The target is the bacterial mRNA interferase YafQ.

Target sequence: MQKISISIWMLHVVELLANDKSLEPRHRDHPLTGDWKDHRDCHIKPDLVLIYRKPDAGRLQLVRLGSHSELRW

Starting minibinder sequence: QSPDDRVEILILKLLEAARISKRLMRKIVAILSKFVSIPPNDNDEYDSLKADTNDTLDSAKEEGNPGAAEVIKIFLKIVEIFQQ

All structures and effects on binding described here are computed, and none has been tested by experiment.

What happens with glycine in place of the binder's Ala17, a loop residue?

Result: Predicted affinity is much higher. The starting binder cannot be placed reliably on the target, whereas in this variant the backbone of Gly17 hydrogen bonds to target Gln61 and to the backbone of target Leu62. Glycine's small size and flexibility may let the loop lie along this target strand. The variant becomes the baseline.

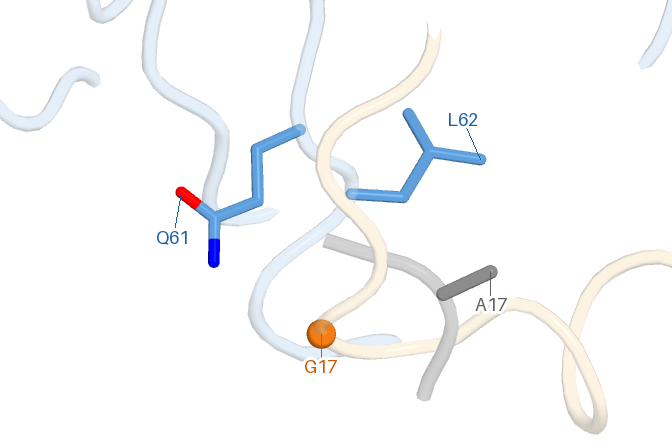
Glycine in place of Ala17 near target Gln61 and Leu62, with the old binder laid onto the new pose, the old side chain gray, the new residue orange and target residues blue. In every panel, a dashed line is a polar contact in that particular model; the description keeps to bonds found in a majority of the models.

How does isoleucine fare in place of Arg19, in the same binder loop?

Result: The mutation is predicted to be helpful. Arginine rests against target Gln61 but puts its positive charge near target Arg53. Isoleucine keeps the Gln61 contact and adds target Pro55 and Arg59, while binder Lys22 gains contact with target Ala57. Less repulsion and better packing probably both contribute. Ile19 joins Gly17 in the baseline.

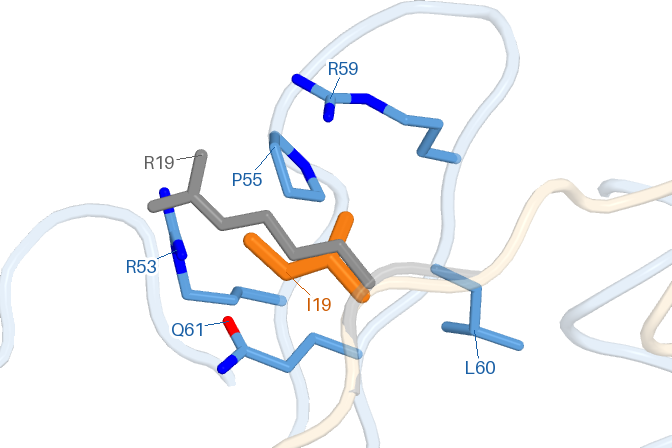
Isoleucine in place of Arg19, with target Arg53, Pro55, Arg59 and Gln61.

What about glutamine in place of Ile9, in the binder's first helix?

Result: Predicted affinity is about the same. Isoleucine lies against Ile6, Ser7 and Met10 of a target helix, and glutamine retains Ile6 and Met10. Its methylene groups may supply enough nonpolar surface to stand in. The baseline keeps Ile9.

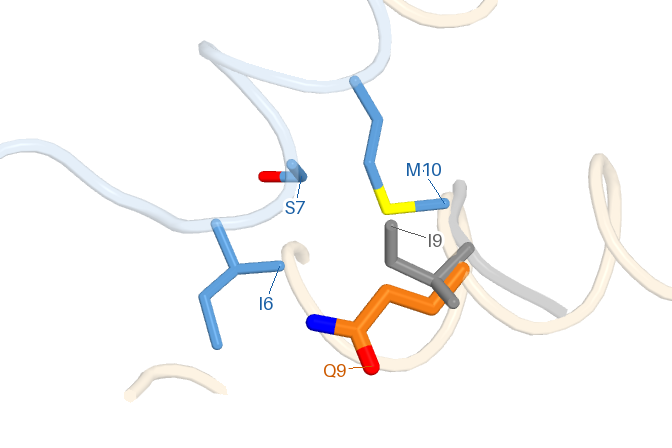
Glutamine in place of Ile9, with target Ile6, Ser7 and Met10.

What does tyrosine do in place of the binder's loop residue Ile20?

Result: This variant is inferior by the score and is set aside. Both residues form a main-chain hydrogen bond with target Leu60, and binder Leu15 even gains contact with target Leu62. The contacts do not explain the loss, though the ring may be hard for the loop to accommodate.

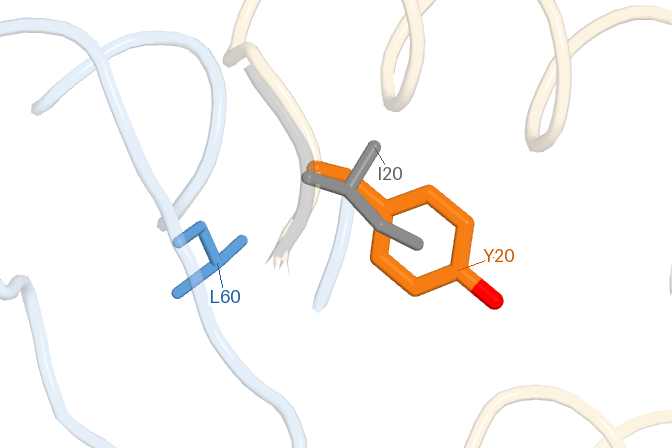
Tyrosine in place of Ile20, beside target Leu60.

How does the binder respond to serine in place of its own Ala18?

Result: The mutation is predicted to be harmless, but brings no gain. Either residue at this loop position only grazes target Leu60, Gln61 and Leu62, so the added hydroxyl appears to find no partner. Alanine stays.

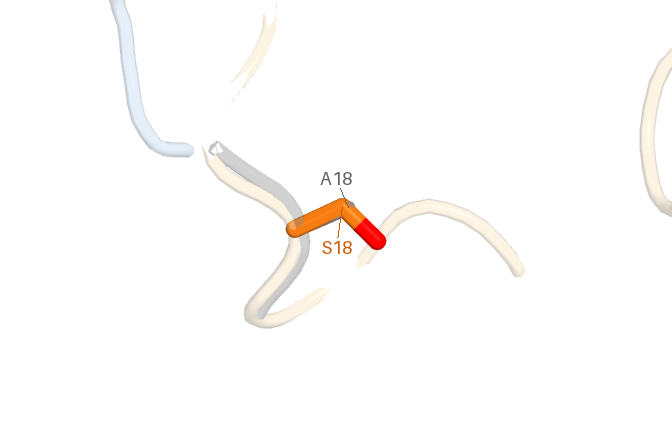
Serine in place of binder Ala18, with no target residue near enough to draw.

What follows from tyrosine in place of the binder's Ile19?

Result: Predicted affinity is lower. Tyrosine still meets target Pro55, Arg59 and Gln61, and adds a hydrogen bond to target Arg53, so the contacts alone do not account for the drop. Since isoleucine outperforms both arginine and tyrosine, this loop site may prefer a compact nonpolar group. Ile19 is retained.

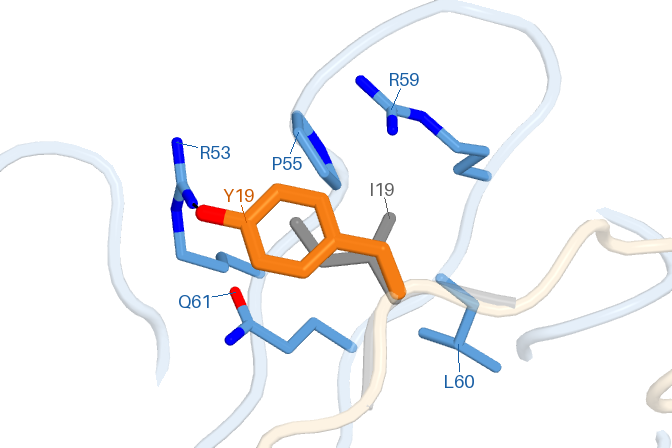
Tyrosine in place of Ile19, with target Arg53, Pro55, Arg59 and Gln61.

What is the effect of arginine in place of Lys13, in the binder's first helix?

Result: The variant is level with the baseline by the score. Both side chains touch target Leu65 and hydrogen bond to its backbone, and arginine also forms a salt bridge with target Glu70. The cost of stripping water from charged groups may offset that pairing. Lys13 remains.

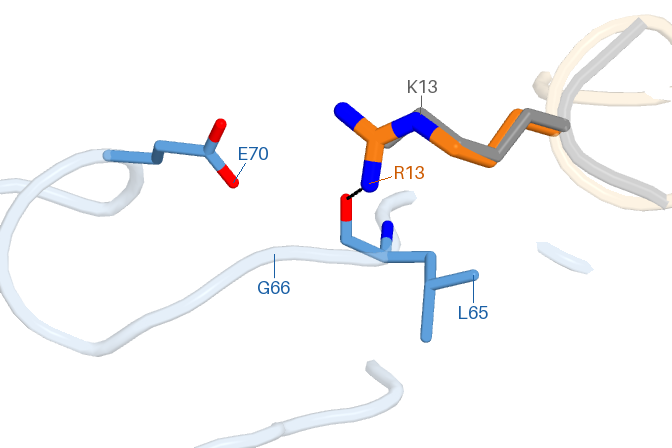
Arginine in place of Lys13, with target Leu65, Gly66 and Glu70.

How does tryptophan fare in place of the binder's Ile20?

Result: It is predicted to be very harmful. The main-chain hydrogen bond with target Leu60 survives, but binder Ile9 loses target Ile6 and Met10, while binder Leu12 picks up target Leu65. These changes suggest that extra bulk in the loop shifts the binder's first helix. Taken with the tyrosine variant, the result points to a position that tolerates aromatic rings poorly, the larger one least. Ile20 stays.

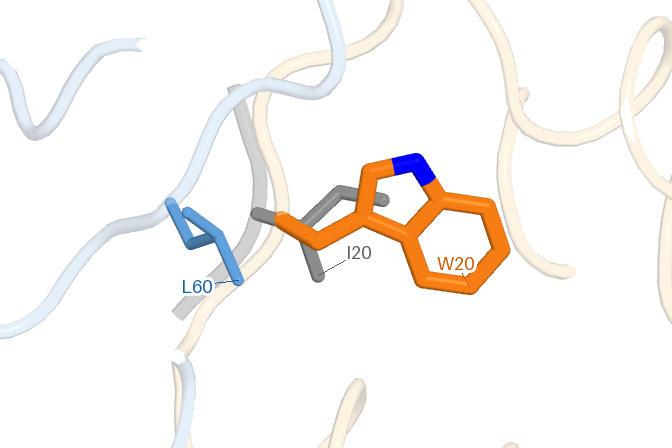
Tryptophan in place of Ile20, beside target Leu60.

What about tyrosine in place of Lys22, in the binder's second helix?

Result: Predicted affinity is essentially unchanged. Lysine forms a salt bridge with target Asp20 and hydrogen bonds to the backbone of target Ala57, but sits near the like charge of target Lys54. Tyrosine hydrogen bonds to both Asp20 and Lys54, trades Ala57 for target Leu60, and preserves the main-chain bond with target Gly58. Lost attraction and relieved repulsion may roughly cancel. The baseline keeps Lys22.

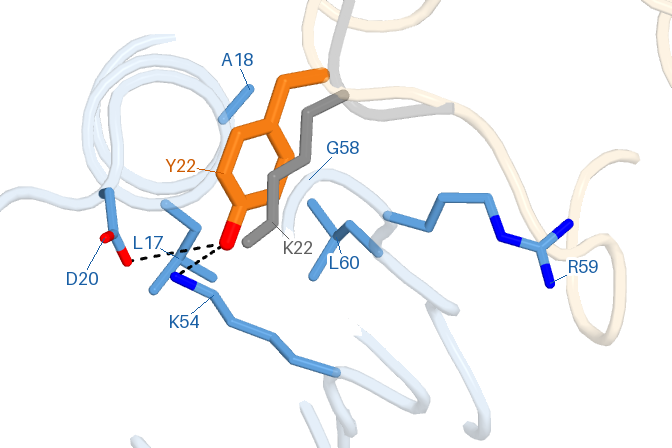
Tyrosine in place of Lys22, with target Ala18, Asp20, Lys54, Gly58, Arg59 and Leu60.

What happens with glutamine in place of the binder's loop residue Ser21?

Result: The score does not separate this variant from the baseline. Serine merely brushes target Gly58 and Arg59, while the longer glutamine settles against Arg59. Contact between such flexible side chains may be worth little, and the mutation is not carried forward.

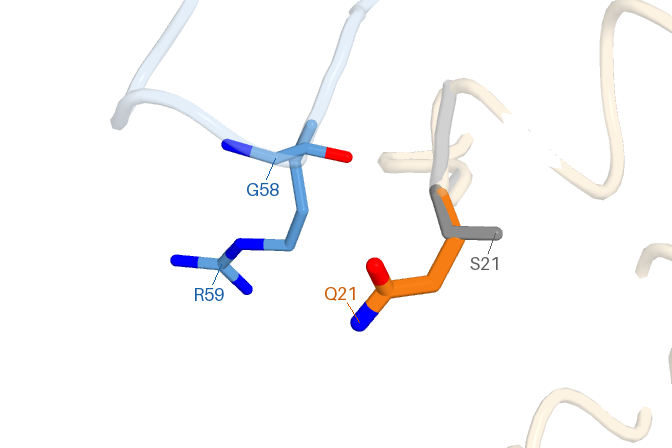
Glutamine in place of Ser21, with target Gly58 and Arg59.

What does glutamate do in place of Arg6, in the binder's first helix?

Result: The charge reversal is predicted to be harmless, without being helpful. Neither side chain makes lasting contact with the target, which probably explains why the charge matters so little. Arg6 is retained.

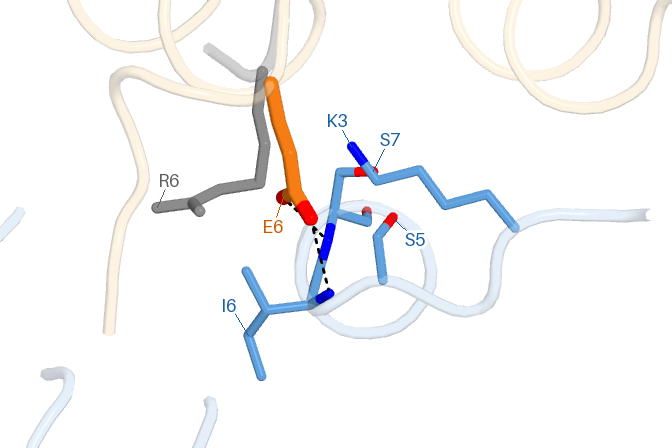
Glutamate in place of Arg6, with target Lys3, Ser5, Ile6 and Ser7.

How does methionine perform in place of Leu32, in the binder's second helix?

Result: Predicted affinity holds steady. Both residues rest against Leu11 on a target helix, and as nonpolar side chains of similar size they seem interchangeable here. The baseline keeps Leu32.

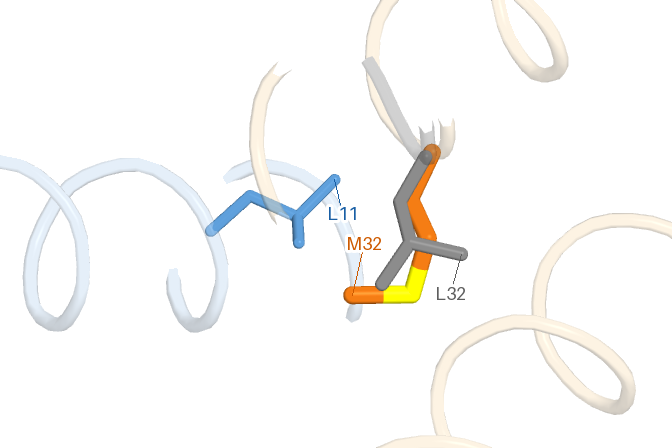
Methionine in place of Leu32, beside target Leu11.

What follows from valine in place of the binder's Ile9?

Result: This mutation is predicted to be harmless and is not adopted. The shorter valine holds on to target Ser7 and Met10 but no longer reaches target Ile6. Isoleucine, glutamine and valine all touch Met10 and fare alike, suggesting that either of the other contacts can be spared.

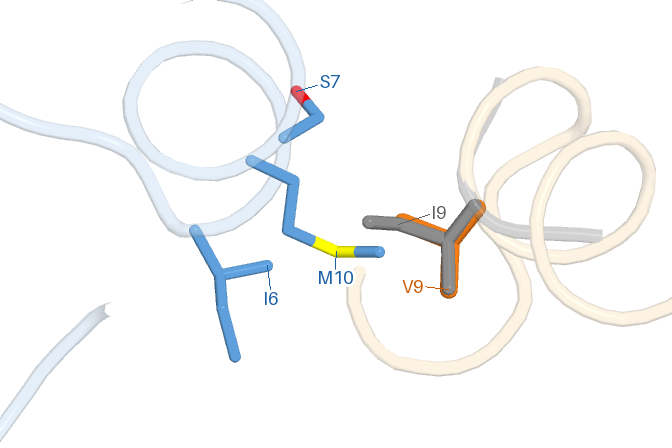
Valine in place of Ile9, with target Ile6, Ser7 and Met10.

What is the effect of histidine in place of Leu12, in the binder's first helix?

Result: The variant is inferior by the score. Leucine sits against target Met10, whereas histidine loses that contact and only skims target Leu65. Binder Ile9 also loses target Ile6 and Met10, and binder Glu8 no longer leans on target Ser7. New contacts from binder Asp4 to target Ser5 and from binder Val7 to target Ser7 do not make up the difference. A polar ring probably suits this nonpolar patch poorly and unsettles the helix. Leu12 stays.

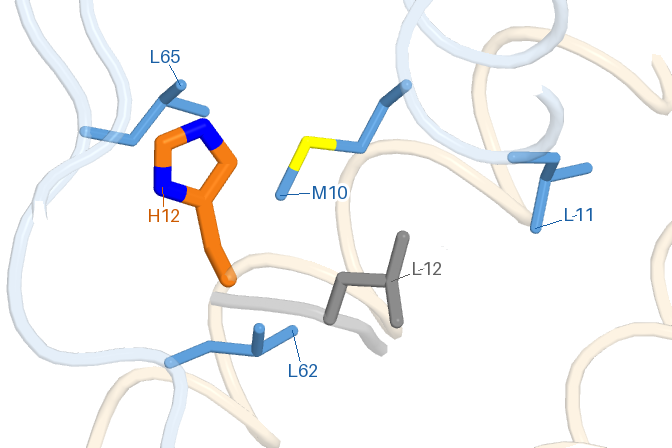
Histidine in place of Leu12, with target Met10, Leu11, Leu62 and Leu65.

What about valine in place of Glu8, in the same binder helix?

Result: Predicted affinity is higher. Glutamate touches target Ser7 and hydrogen bonds to it. Valine gives up the bond, stays against Ser7 and gains target Leu11. Covering that leucine with a nonpolar group is plausibly worth more than a hydrogen bond that water can also supply. Val8 enters the baseline alongside Gly17 and Ile19.

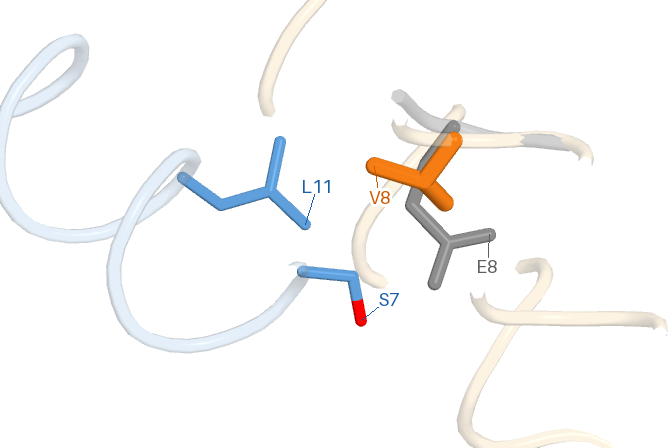
Valine in place of Glu8, with target Ser7 and Leu11.

How does leucine fare in place of Gln1, at the binder's amino terminus?

Result: The variant and the baseline are about equal by the score. Either residue makes only glancing contact with target Ile6, perhaps because the chain end is mobile. Binder Asp5 shifts its packing from target Ser7 to Ile6 and gains a hydrogen bond to the Ser7 backbone, with no evident benefit. Gln1 remains.

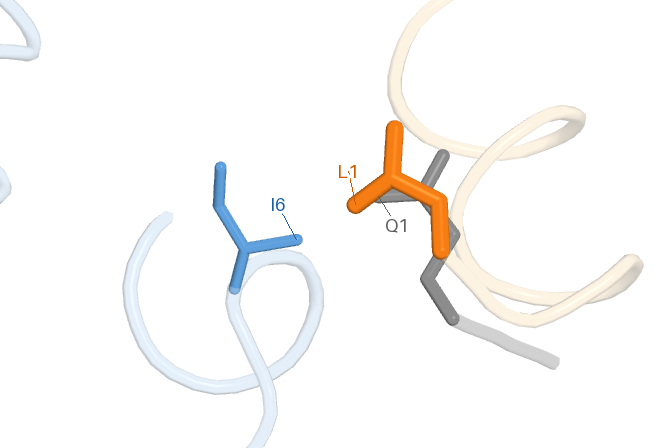
Leucine in place of Gln1, near target Ile6.

What happens with asparagine in place of the binder's loop residue Glu16?

Result: The mutation is predicted to be harmful. Glutamate lies along target Arg64 and hydrogen bonds to the backbone of target Leu65. Asparagine loses that bond and scarcely reaches the target strand from Leu62 to Leu65, although binder Lys13 gains contact with Leu65. The side chain is probably too short, and losing a negative charge near Arg64 may also count against it. Glu16 is retained.

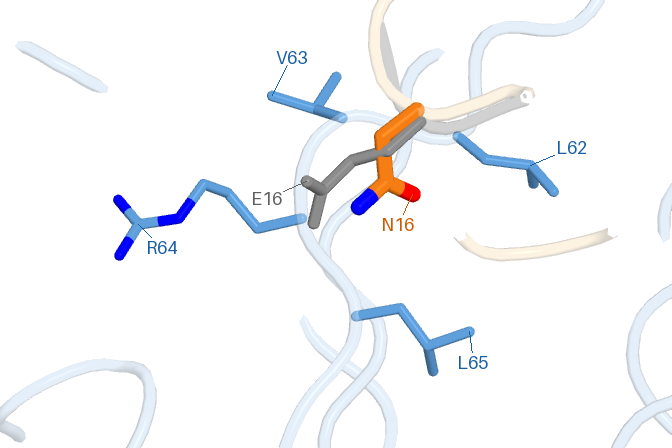
Asparagine in place of Glu16, with target Leu62, Val63, Arg64 and Leu65.

The best design overall has valine in place of Glu8, glycine in place of Ala17 and isoleucine in place of Arg19. Its predicted affinity is far higher than that of the starting binder, and its interface is modeled with confidence.

Final sequence: QSPDDRVVILILKLLEGAIISKRLMRKIVAILSKFVSIPPNDNDEYDSLKADTNDTLDSAKEEGNPGAAEVIKIFLKIVEIFQQ

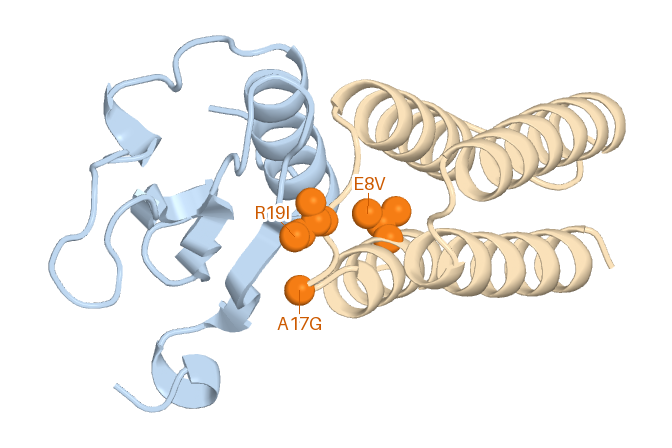
The whole final complex, with the target pale blue, the binder pale orange and the side chains that differ from the start as orange spheres.

What, then, does YafQ want from a binder? The predictions favor a loop that pairs with the target's backbone, through binder Gly17 to target Leu62 and binder Ile20 to target Leu60. Within that loop they favor glycine at position 17, a compact nonpolar residue at 19 against target Pro55, Arg59 and Gln61, and the reach of glutamate at 16 toward target Arg64 and Leu65.

Against the target helix bearing Met10 and Leu11, they favor nonpolar side chains at binder positions 8 and 12. Position 9 accepts isoleucine, valine or glutamine, and position 32 leucine or methionine. Binder position 13 takes lysine or arginine near target Glu70, and position 22 takes lysine or tyrosine, each able to bond with target Asp20. Binder Met25, Arg26 and Val29 extend the modeled interface over target Val14, Ala18 and their neighbors, though no variant tests them.

The predictions argue against alanine at binder position 17, arginine or tyrosine at 19, large aromatic rings at 20, histidine at 12, asparagine at 16 and glutamate at 8. An added side-chain hydrogen bond or salt bridge does not by itself raise predicted affinity here, and the gains appear to come from backbone fit and well-placed nonpolar groups.